Stepwise substitution of a minibinder against a DeoR-like sensor domain

The target was a Streptomyces protein annotated as containing the C-terminal sensor domain of a DeoR-like transcriptional repressor, and the starting design was a 69-residue minibinder.

Target sequence: MPPDEGTARLERRTFDRVFLGADGVTAEDGICEADIRQTRLKELMTRRSDRVYLLVHAAKIGRRPFHAWAPMPPKWTLVTDDSATDADLDPFRAKGIDVVVTDENGDDISGRRS

Starting design: PLSWREQLERAFSGSAGSPAARTARAFALRVARDLAEEEERRRRRRPIRIYPVPDSDDDEPVVAIRYRR

The two are predicted to dock like this:
Amino acid sequence: MPPDEGTARLERRTFDRVFLGADGVTAEDGICEADIRQTRLKELMTRRSDRVYLLVHAAKIGRRPFHAWAPMPPKWTLVTDDSATDADLDPFRAKGIDVVVTDENGDDISGRRS
Amino acid sequence: PLSWREQLERAFSGSAGSPAARTARAFALRVARDLAEEEERRRRRRPIRIYPVPDSDDDEPVVAIRYRR
């Protein structure tokens, strides 16, 4: 197995799946990070991935804690916990973004929560 | 050397975080593992590359997965 090339080459690669976090996320603005270098890296990785998953606590949805932002690709999946409300999630659904609400086992309950 | 399963578990491990963070990570781990197991069944143990990316917030890891021949 060839060695992992490391961090300096990530922006030149394609991926089957990427799983990210963020400090905040909105449907309009994408993801927010304290470190602008992280926003650039995540934007590049998401543009080069077949499937993109953002994994955030419900409390980070709709938040703008910092000023550095990365747009998300047109199609991605928001994964969050069951404390997220429909008011939190509906803006993403309206833009056609897939939403997954999980239970403690990681099972998708977004279709049957209510 | 770590197996691909151990590499995935390490990539999605972090500080314990809130219960919500753990459930989101559990979902991501399950999706990543299911994909890798399907590829293993189809390709007879094809190598998987895991690209953990450092993040200032350890609750939500950044992980990219690529399959190679």

The binder sat on the target in two ways. Its second helix lay across a sheet, with Phe27 among target Tyr53, Val79, Val100, Thr102 and Gly106, and Arg30 in a salt bridge with target Asp107. Its second strand ran along the sheet's edge, where Val63 and Ile65 made backbone hydrogen bonds to target Asp16, Arg17 and Phe19. Nearby, Tyr51 of the first strand rested against target Leu10, Arg13 and Phe15.

Every structure and every change in binding described here was computed, not measured. Each step was compared with the incumbent, the best design up to that point. Residues belong to the binder unless marked as the target's.

Step 1. As I read the prediction, changing alanine 20 to glycine, phenylalanine 27 to leucine, leucine 35 to histidine and glutamate 60 to leucine was a loss for binding. The variant could not be placed reliably on the target. Leucine may have underfilled the largely hydrophobic site of Phe27, but the salt bridge from Glu60 to target Lys60 was also removed, and glycine tends to loosen helices. The starting design stayed.

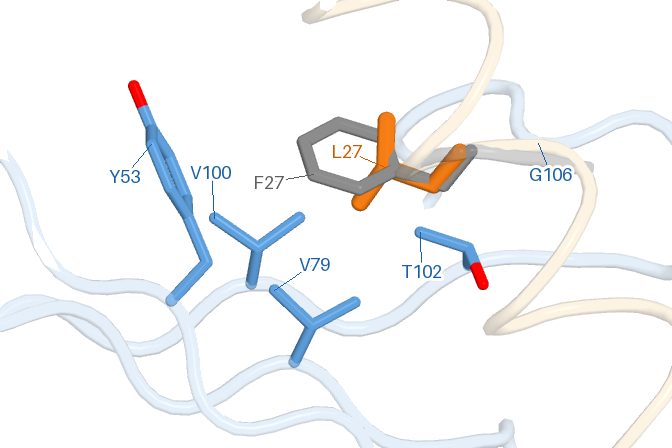
Phenylalanine 27 to leucine near target Tyr53, Val79, Val100, Thr102 and Gly106, with the old side chain gray, the new one orange and the target's residues blue. In every panel, a dashed line is a polar contact in that particular model; the discussion ignores those that don't recur across predictions.

Step 2. Note that proline 61 to leucine was expected to leave the complex about as strong as before. Proline had only grazed the target, whereas Leu61 made a backbone hydrogen bond to target Gly21. However, Glu60 now lay near target Asp23 and Glu33, and repulsion between these acids may have offset the bond. The substitution was not kept.

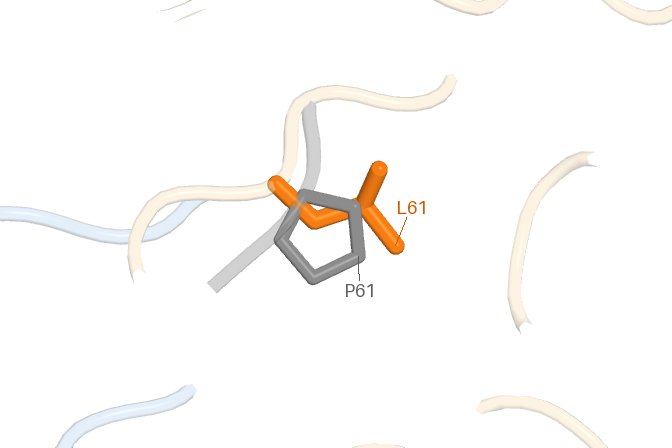
Proline 61 to leucine, with no target residue close enough to be drawn.

Step 3. With tyrosine 51 to arginine and isoleucine 65 to lysine, the binder was predicted to grip the target less well. No dependable pose emerged. Tyr51 had touched target Arg13, and Ile65 had lain over target Phe19 beside target Arg17, so both substitutions probably traded useful nonpolar surface for positive charge near an arginine. Both were dropped.

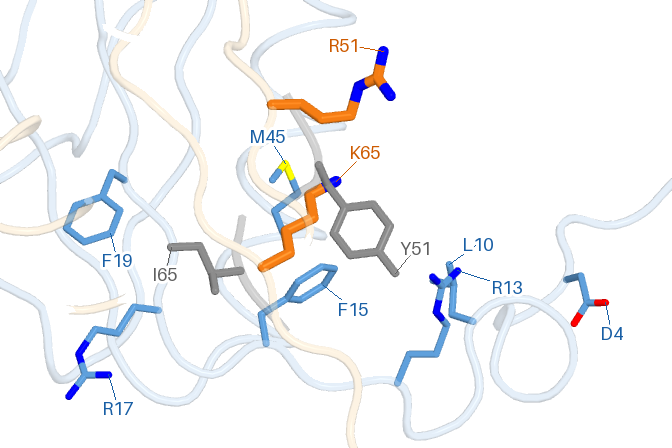
Isoleucine 65 to lysine and tyrosine 51 to arginine, with target residues including Leu10, Arg13, Phe15, Arg17 and Phe19.

Step 4. Changing alanine 32 to glutamine, isoleucine 50 to valine and proline 61 to glutamate was computed to be unfavorable for binding. The binder's placement was again uncertain. Ala32 had touched target Phe19, a ring perhaps ill suited to polar glutamine, while Ile50 and Pro61 had made little or no contact. The effects could not be separated, and the incumbent stood.

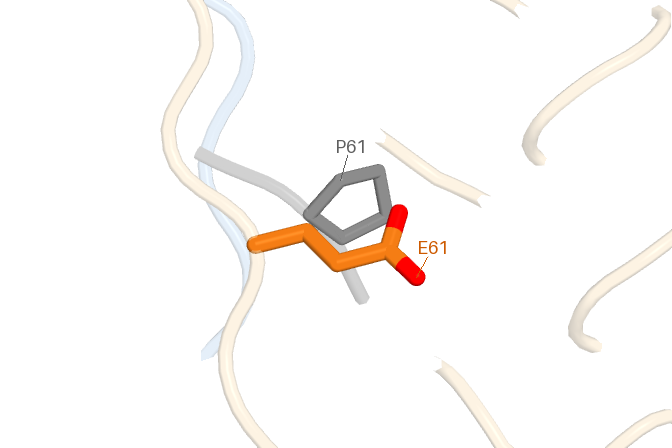
Proline 61 to glutamate, with no target residue within drawing range.

Step 5. The predicted consequence of threonine 23 to alanine was strengthened binding. Both side chains touched target Glu104. Elsewhere, Val31 gained contact with target Arg17 and Val62 lost contact with target Leu20. These shifts explained little, although alanine's greater liking for helices may have helped the second helix. The variant became the incumbent.

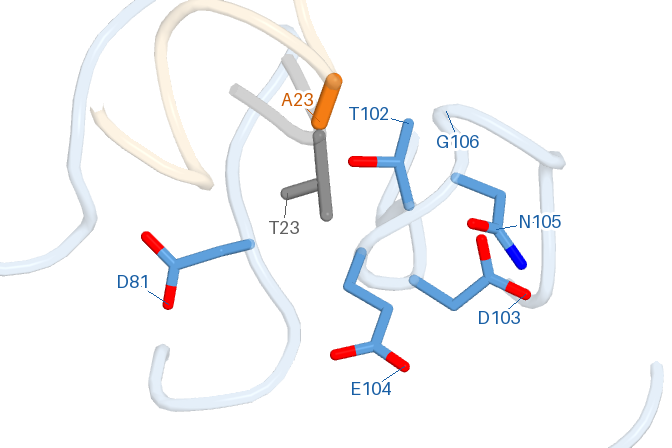
Threonine 23 to alanine, with target Asp81 and the stretch from Thr102 to Gly106.

Step 6. Introducing aspartate 59 to serine and isoleucine 65 to phenylalanine was predicted to lower binding sharply. No trustworthy complex was obtained. Loop residue Asp59 had only brushed target His57, but Ile65 had sat in the paired strand against target Arg17 and Phe19. A bulky ring in place of that strand-favoring side chain was the likelier cause. Neither was retained.

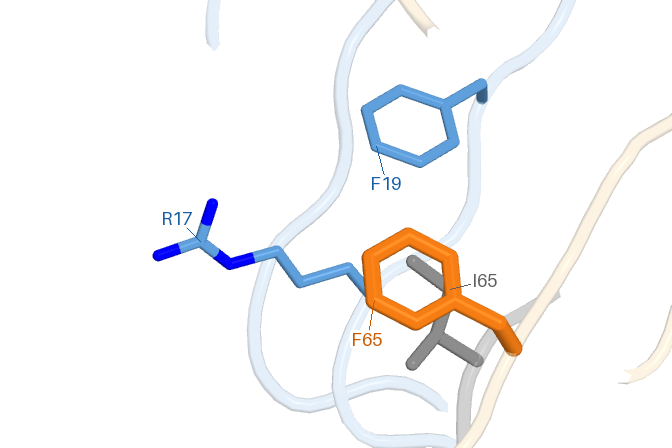
Isoleucine 65 to phenylalanine beside target Arg17 and Phe19.

Step 7. The way I see it, valine 63 to leucine was a predicted loss for binding. Leucine preserved the backbone hydrogen bond to target Phe19 and added side-chain contact with it, yet Arg30 lost its hold on target Gly106 and Asp107. Perhaps a side chain that branches farther from the backbone nudged the helix aside. Valine stayed.

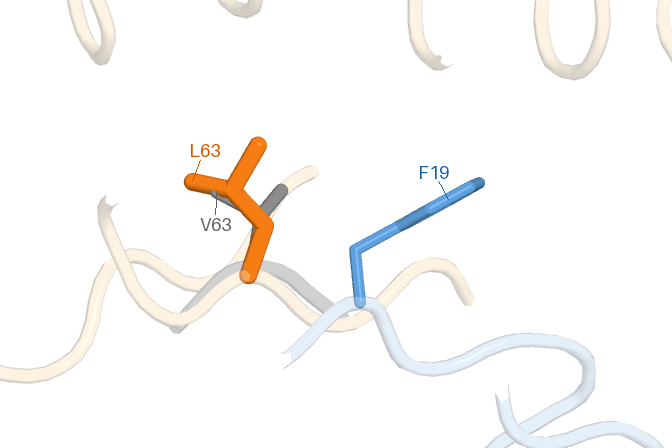
Valine 63 to leucine beside target Phe19.

Step 8. Note that alanine 24 to isoleucine, glutamate 39 to asparagine and proline 61 to leucine were together expected to strengthen the complex. Ala24 had reached only target Leu55, whereas Ile24 also met target Val79, Thr80 and Asp81, plausibly filling spare room beneath the helix. Leu61 again hydrogen-bonded to target Gly21 through the backbone, and position 39 stayed clear of the target. All three entered the incumbent.

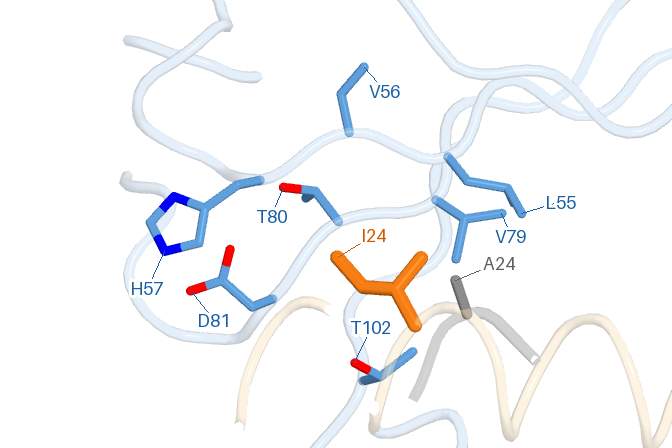
Alanine 24 to isoleucine, with target residues including Leu55, Val79, Thr80 and Asp81.

Step 9. With alanine 28 to tyrosine and valine 63 to leucine, the modelled grip on the target was far worse. The variant found no convincing position. Ala28 had fitted against target Phe19 and Leu55, probably with too little room for a ring, and Leu63 had already fared poorly alone. The pair was discarded.

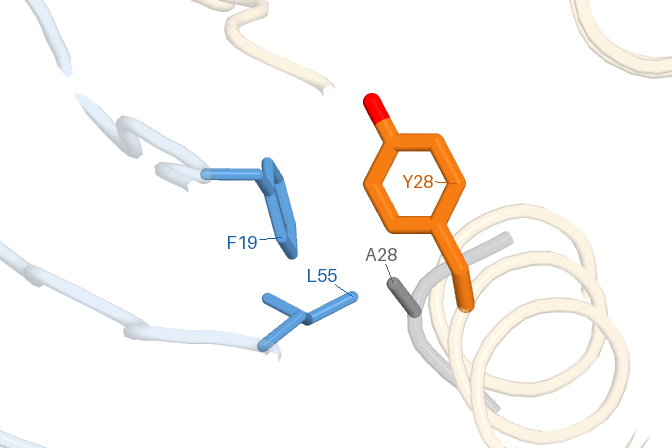
Alanine 28 to tyrosine near target Phe19 and Leu55.

Step 10. Changing phenylalanine 12 to lysine and alanine 26 to leucine was unfavorable for predicted binding. Phe12, in the first helix, had rested on target Phe19, but lysine made no lasting contact, and Ala32 lost the same ring. Leu26 merely skimmed target Asn105 and Gly106. Poorer hydrophobic cover of target Phe19 was a plausible cause, and the incumbent was unchanged.

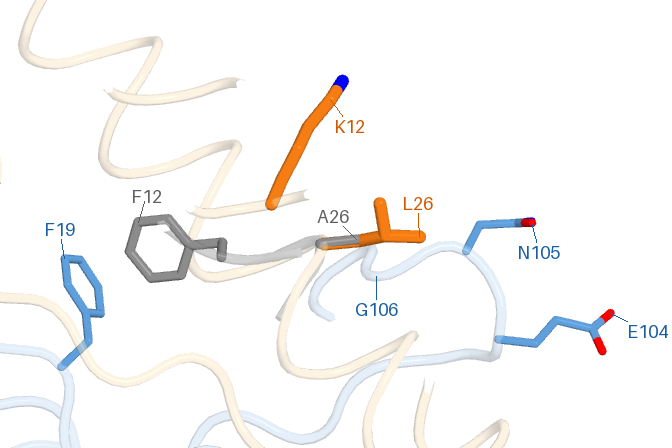
Alanine 26 to leucine and phenylalanine 12 to lysine, with target Phe19, Glu104, Asn105 and Gly106.

Step 11. The computed consequence of alanine 21 to methionine and aspartate 59 to serine was stronger binding. Neither old residue had held steady contact. Met21 reached from the helix to target Val56 and His57, while Ser59 hydrogen-bonded to target Ala22, Asp23 and Lys42. A small neutral residue could presumably settle beside target Asp23 where an acid would be repelled. Both were carried forward, which cast further suspicion on Phe65 in step 6.

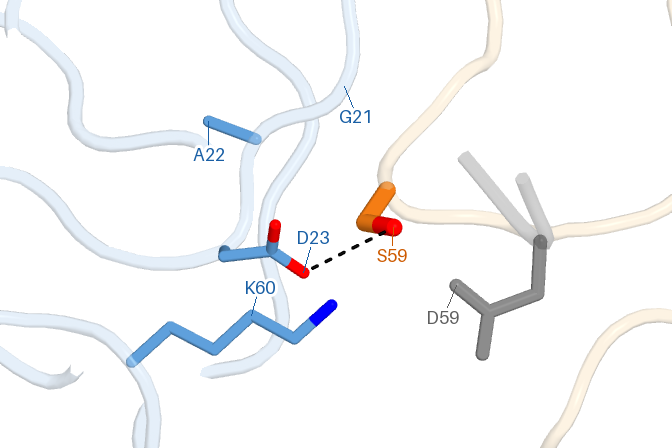
Aspartate 59 to serine, the old binder laid onto the new pose, with target Gly21, Ala22, Asp23 and Lys60.

Step 12. Introducing phenylalanine 12 to threonine, valine 53 to phenylalanine, valine 62 to isoleucine and arginine 66 to methionine lowered predicted binding greatly. Phe53 found target Leu10 and Leu41, and Met66 found target Arg13 and Phe15. But Thr12 let go of target Phe19, and Ile62 lost valine's seat against target Leu20, Lys42 and Met45. Those losses apparently outweighed the gains, and the set was rejected.

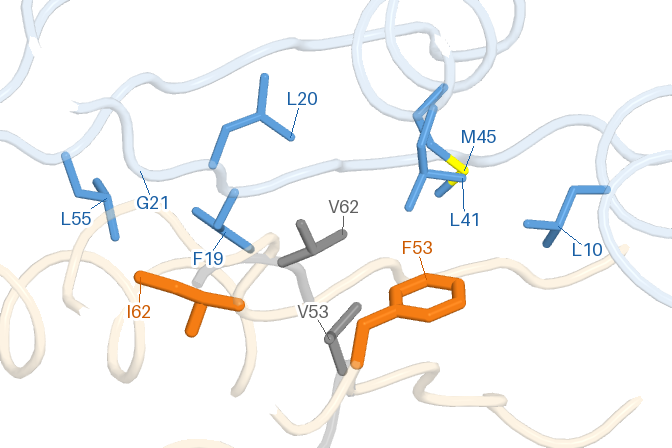
Valine 62 to isoleucine and valine 53 to phenylalanine, with target residues including Leu10, Leu20, Leu41 and Met45.

Step 13. As I read the model, valine 53 to leucine, serine 56 to lysine, glutamate 60 to serine and valine 63 to isoleucine amounted to a gain for binding. Ile63, branched near the backbone like valine, kept the hydrogen bond to target Phe19, and Leu61 gained contact with target Leu20. The substituted loop residues touched the target lightly or not at all, so the contacts left the gain largely unexplained. A less acidic loop may have suited the region around target Asp23. This became the incumbent.

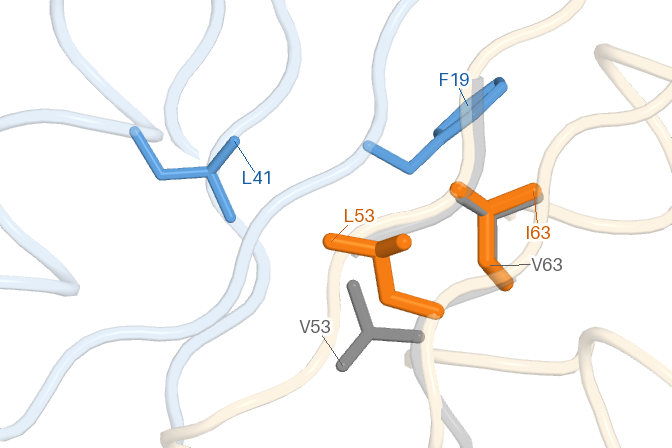
Valine 63 to isoleucine and valine 53 to leucine, with target Phe19 and Leu41.

Step 14. Note that alanine 32 to valine and tyrosine 67 to phenylalanine were expected to strengthen the complex. Val32 stayed on target Phe19 with a larger nonpolar side chain, though Val31 lost that contact. Phe67 kept the backbone hydrogen bond to target Asp16 and, along with Ile65, now leaned on target Arg17. The strand's end may have seated more closely. Both substitutions were adopted.

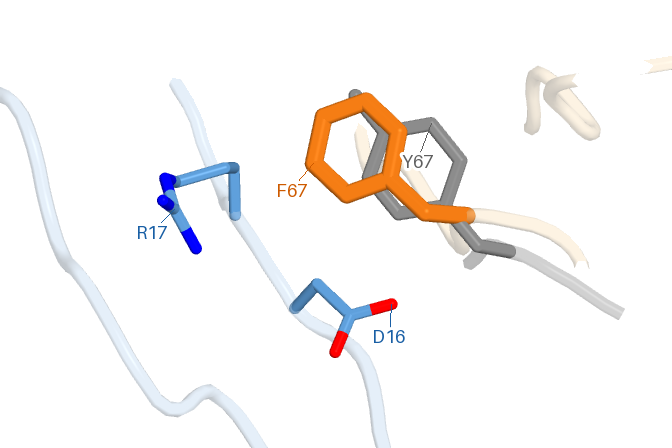
Tyrosine 67 to phenylalanine beside target Asp16 and Arg17.

Step 15. With leucine 35 to glycine, glutamate 40 to arginine and proline 54 to aspartate, the binder was predicted to grip about the same. Asp54 added a hydrogen bond to target Gln38, Leu35 gave up only a faint touch on target Arg17, and position 40 engaged nothing. Small gains and losses at the rim seemed to balance, and the incumbent remained.

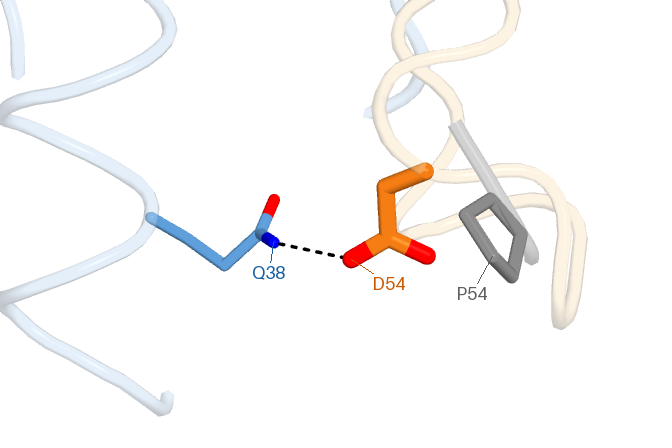
Proline 54 to aspartate beside target Gln38.

Step 16. Changing arginine 25 to tyrosine and glutamate 40 to arginine was modelled as unfavorable for binding. Arg40 again stayed off the target. Unlike arginine, Tyr25 reached target Leu55, but Met21 lost that residue, Phe12 shifted onto it from target Phe19, and Phe27 lost target Gly106. The new ring seemed to crowd an occupied surface. Neither substitution was kept.

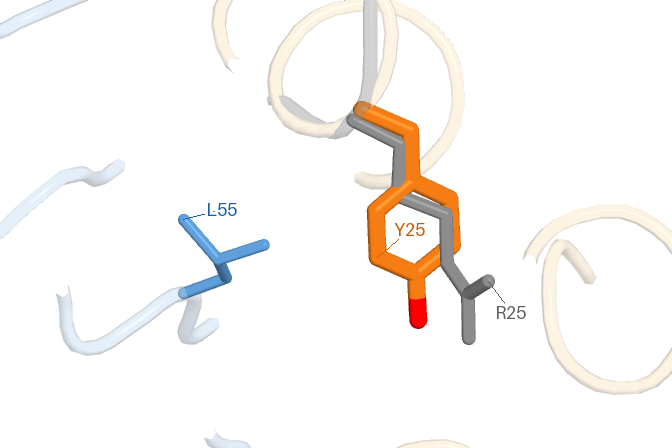
Arginine 25 to tyrosine beside target Leu55.

Step 17. The predicted consequence of leucine 61 to proline and valine 62 to alanine was much weaker binding. The backbone bond to target Gly21 survived, but proline lacked leucine's contacts with target Phe19 and Leu20, and Ala62 retained only target Met45. Ser59 also came away from target Ala22. Smaller side chains probably loosened both the strand and the loop before it, and the incumbent held.

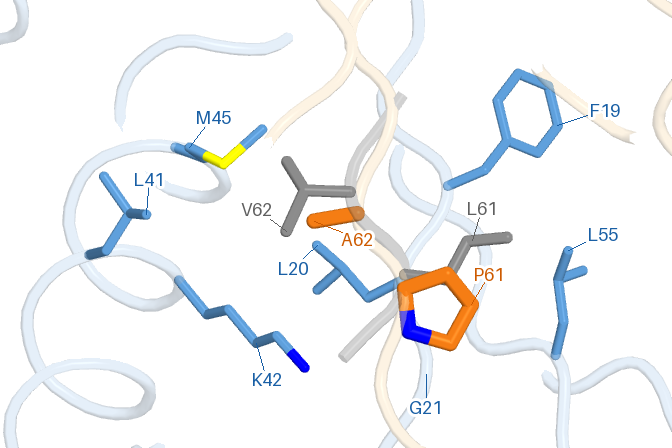
Valine 62 to alanine and leucine 61 to proline, with target residues including Phe19, Leu20, Gly21, Lys42 and Met45.

Step 18. Introducing alanine 23 to threonine, tyrosine 51 to glutamate, isoleucine 63 to arginine and isoleucine 65 to tryptophan was expected to lower binding steeply. The strand stayed paired, and Thr23 even hydrogen-bonded to target Thr102. However, Glu51 abandoned target Leu10, Arg13 and Phe15, Trp65 lost side-chain contact with target Arg17, and Arg63 put a charge against target Phe19. With the reversal of step 5 included too, no single cause could be assigned. All were dropped.

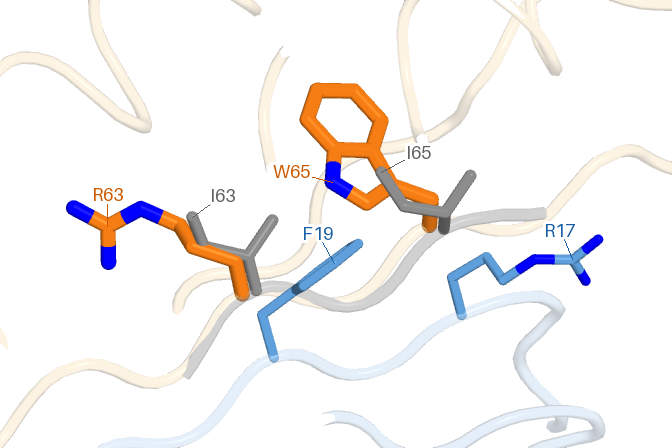
Isoleucine 65 to tryptophan and isoleucine 63 to arginine, with target Arg17 and Phe19.

Step 19. The way I see it, alanine 20 to valine, arginine 25 to tyrosine and leucine 29 to valine made for a large predicted loss. Val20 added target His57 to alanine's contact with target Asp81, and position 29 touched nothing. Tyr25 brought the same rearrangement around target Leu55 as in step 16, and the valines, which suit helices poorly, may have deepened the loss. The incumbent was retained.

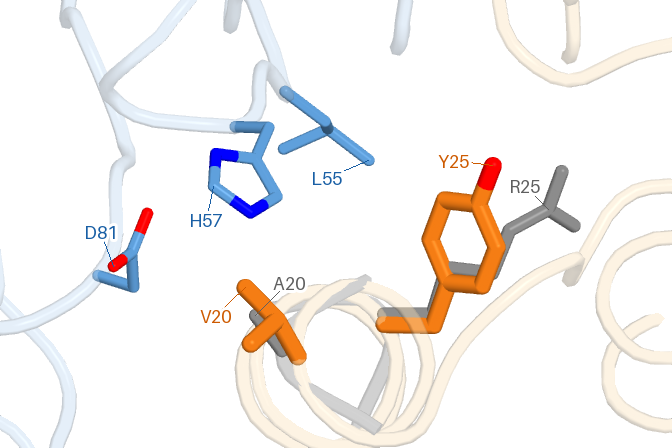
Alanine 20 to valine and arginine 25 to tyrosine, with target Leu55, His57 and Asp81.

The best design overall came from step 14 and also carried the substitutions of steps 5, 8, 11 and 13. It was predicted to bind far better than the starting design, with a confidently modelled interface.

Final design: PLSWREQLERAFSGSAGSPAMRAIRAFALRVVRDLAEENERRRRRRPIRIYPLPDKDDSSLVIAIRFRR

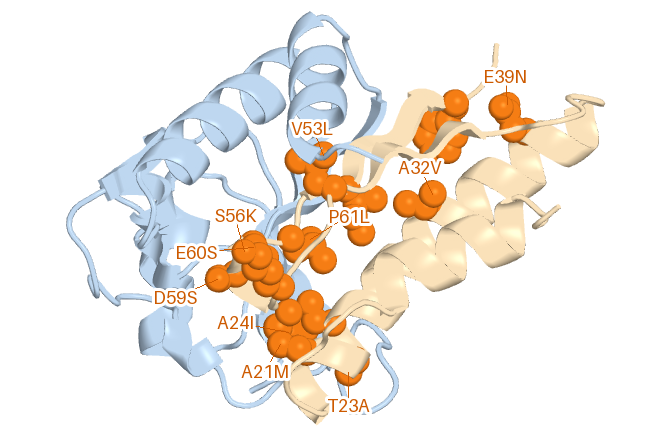
The whole final complex, with the target pale blue, the binder pale orange and the side chains that differ from the start as orange spheres.

Since most substitutions came in groups, the lessons were largely inferences. Along the target's sheet edge, the predictions favored a paired strand with compact, branched hydrophobic side chains: valine at 62, valine or isoleucine at 63, and isoleucine at 65. They favored flanking it with Leu61 and Phe67, a small polar Ser59 beside target Asp23, and an aromatic Tyr51 against target Leu10 and Phe15.

Across the sheet's face, they favored Phe12 and a small nonpolar residue at 32 over target Phe19, with Met21 and Ile24 filling the space around target Leu55 and alanine at 23 and 28. Phe27 sat against target Val79 and Val100, and Arg30 supplied a positive partner for target Asp107.

The features to avoid, by these predictions, were rings at 25, 28 or 65, leucine at 63, a larger or smaller residue at 62, charges on the hydrophobic contacts at 12, 51, 63 and 65, and acids in the loop facing target Asp23. Added contacts often accompanied weaker predicted binding when established ones were displaced.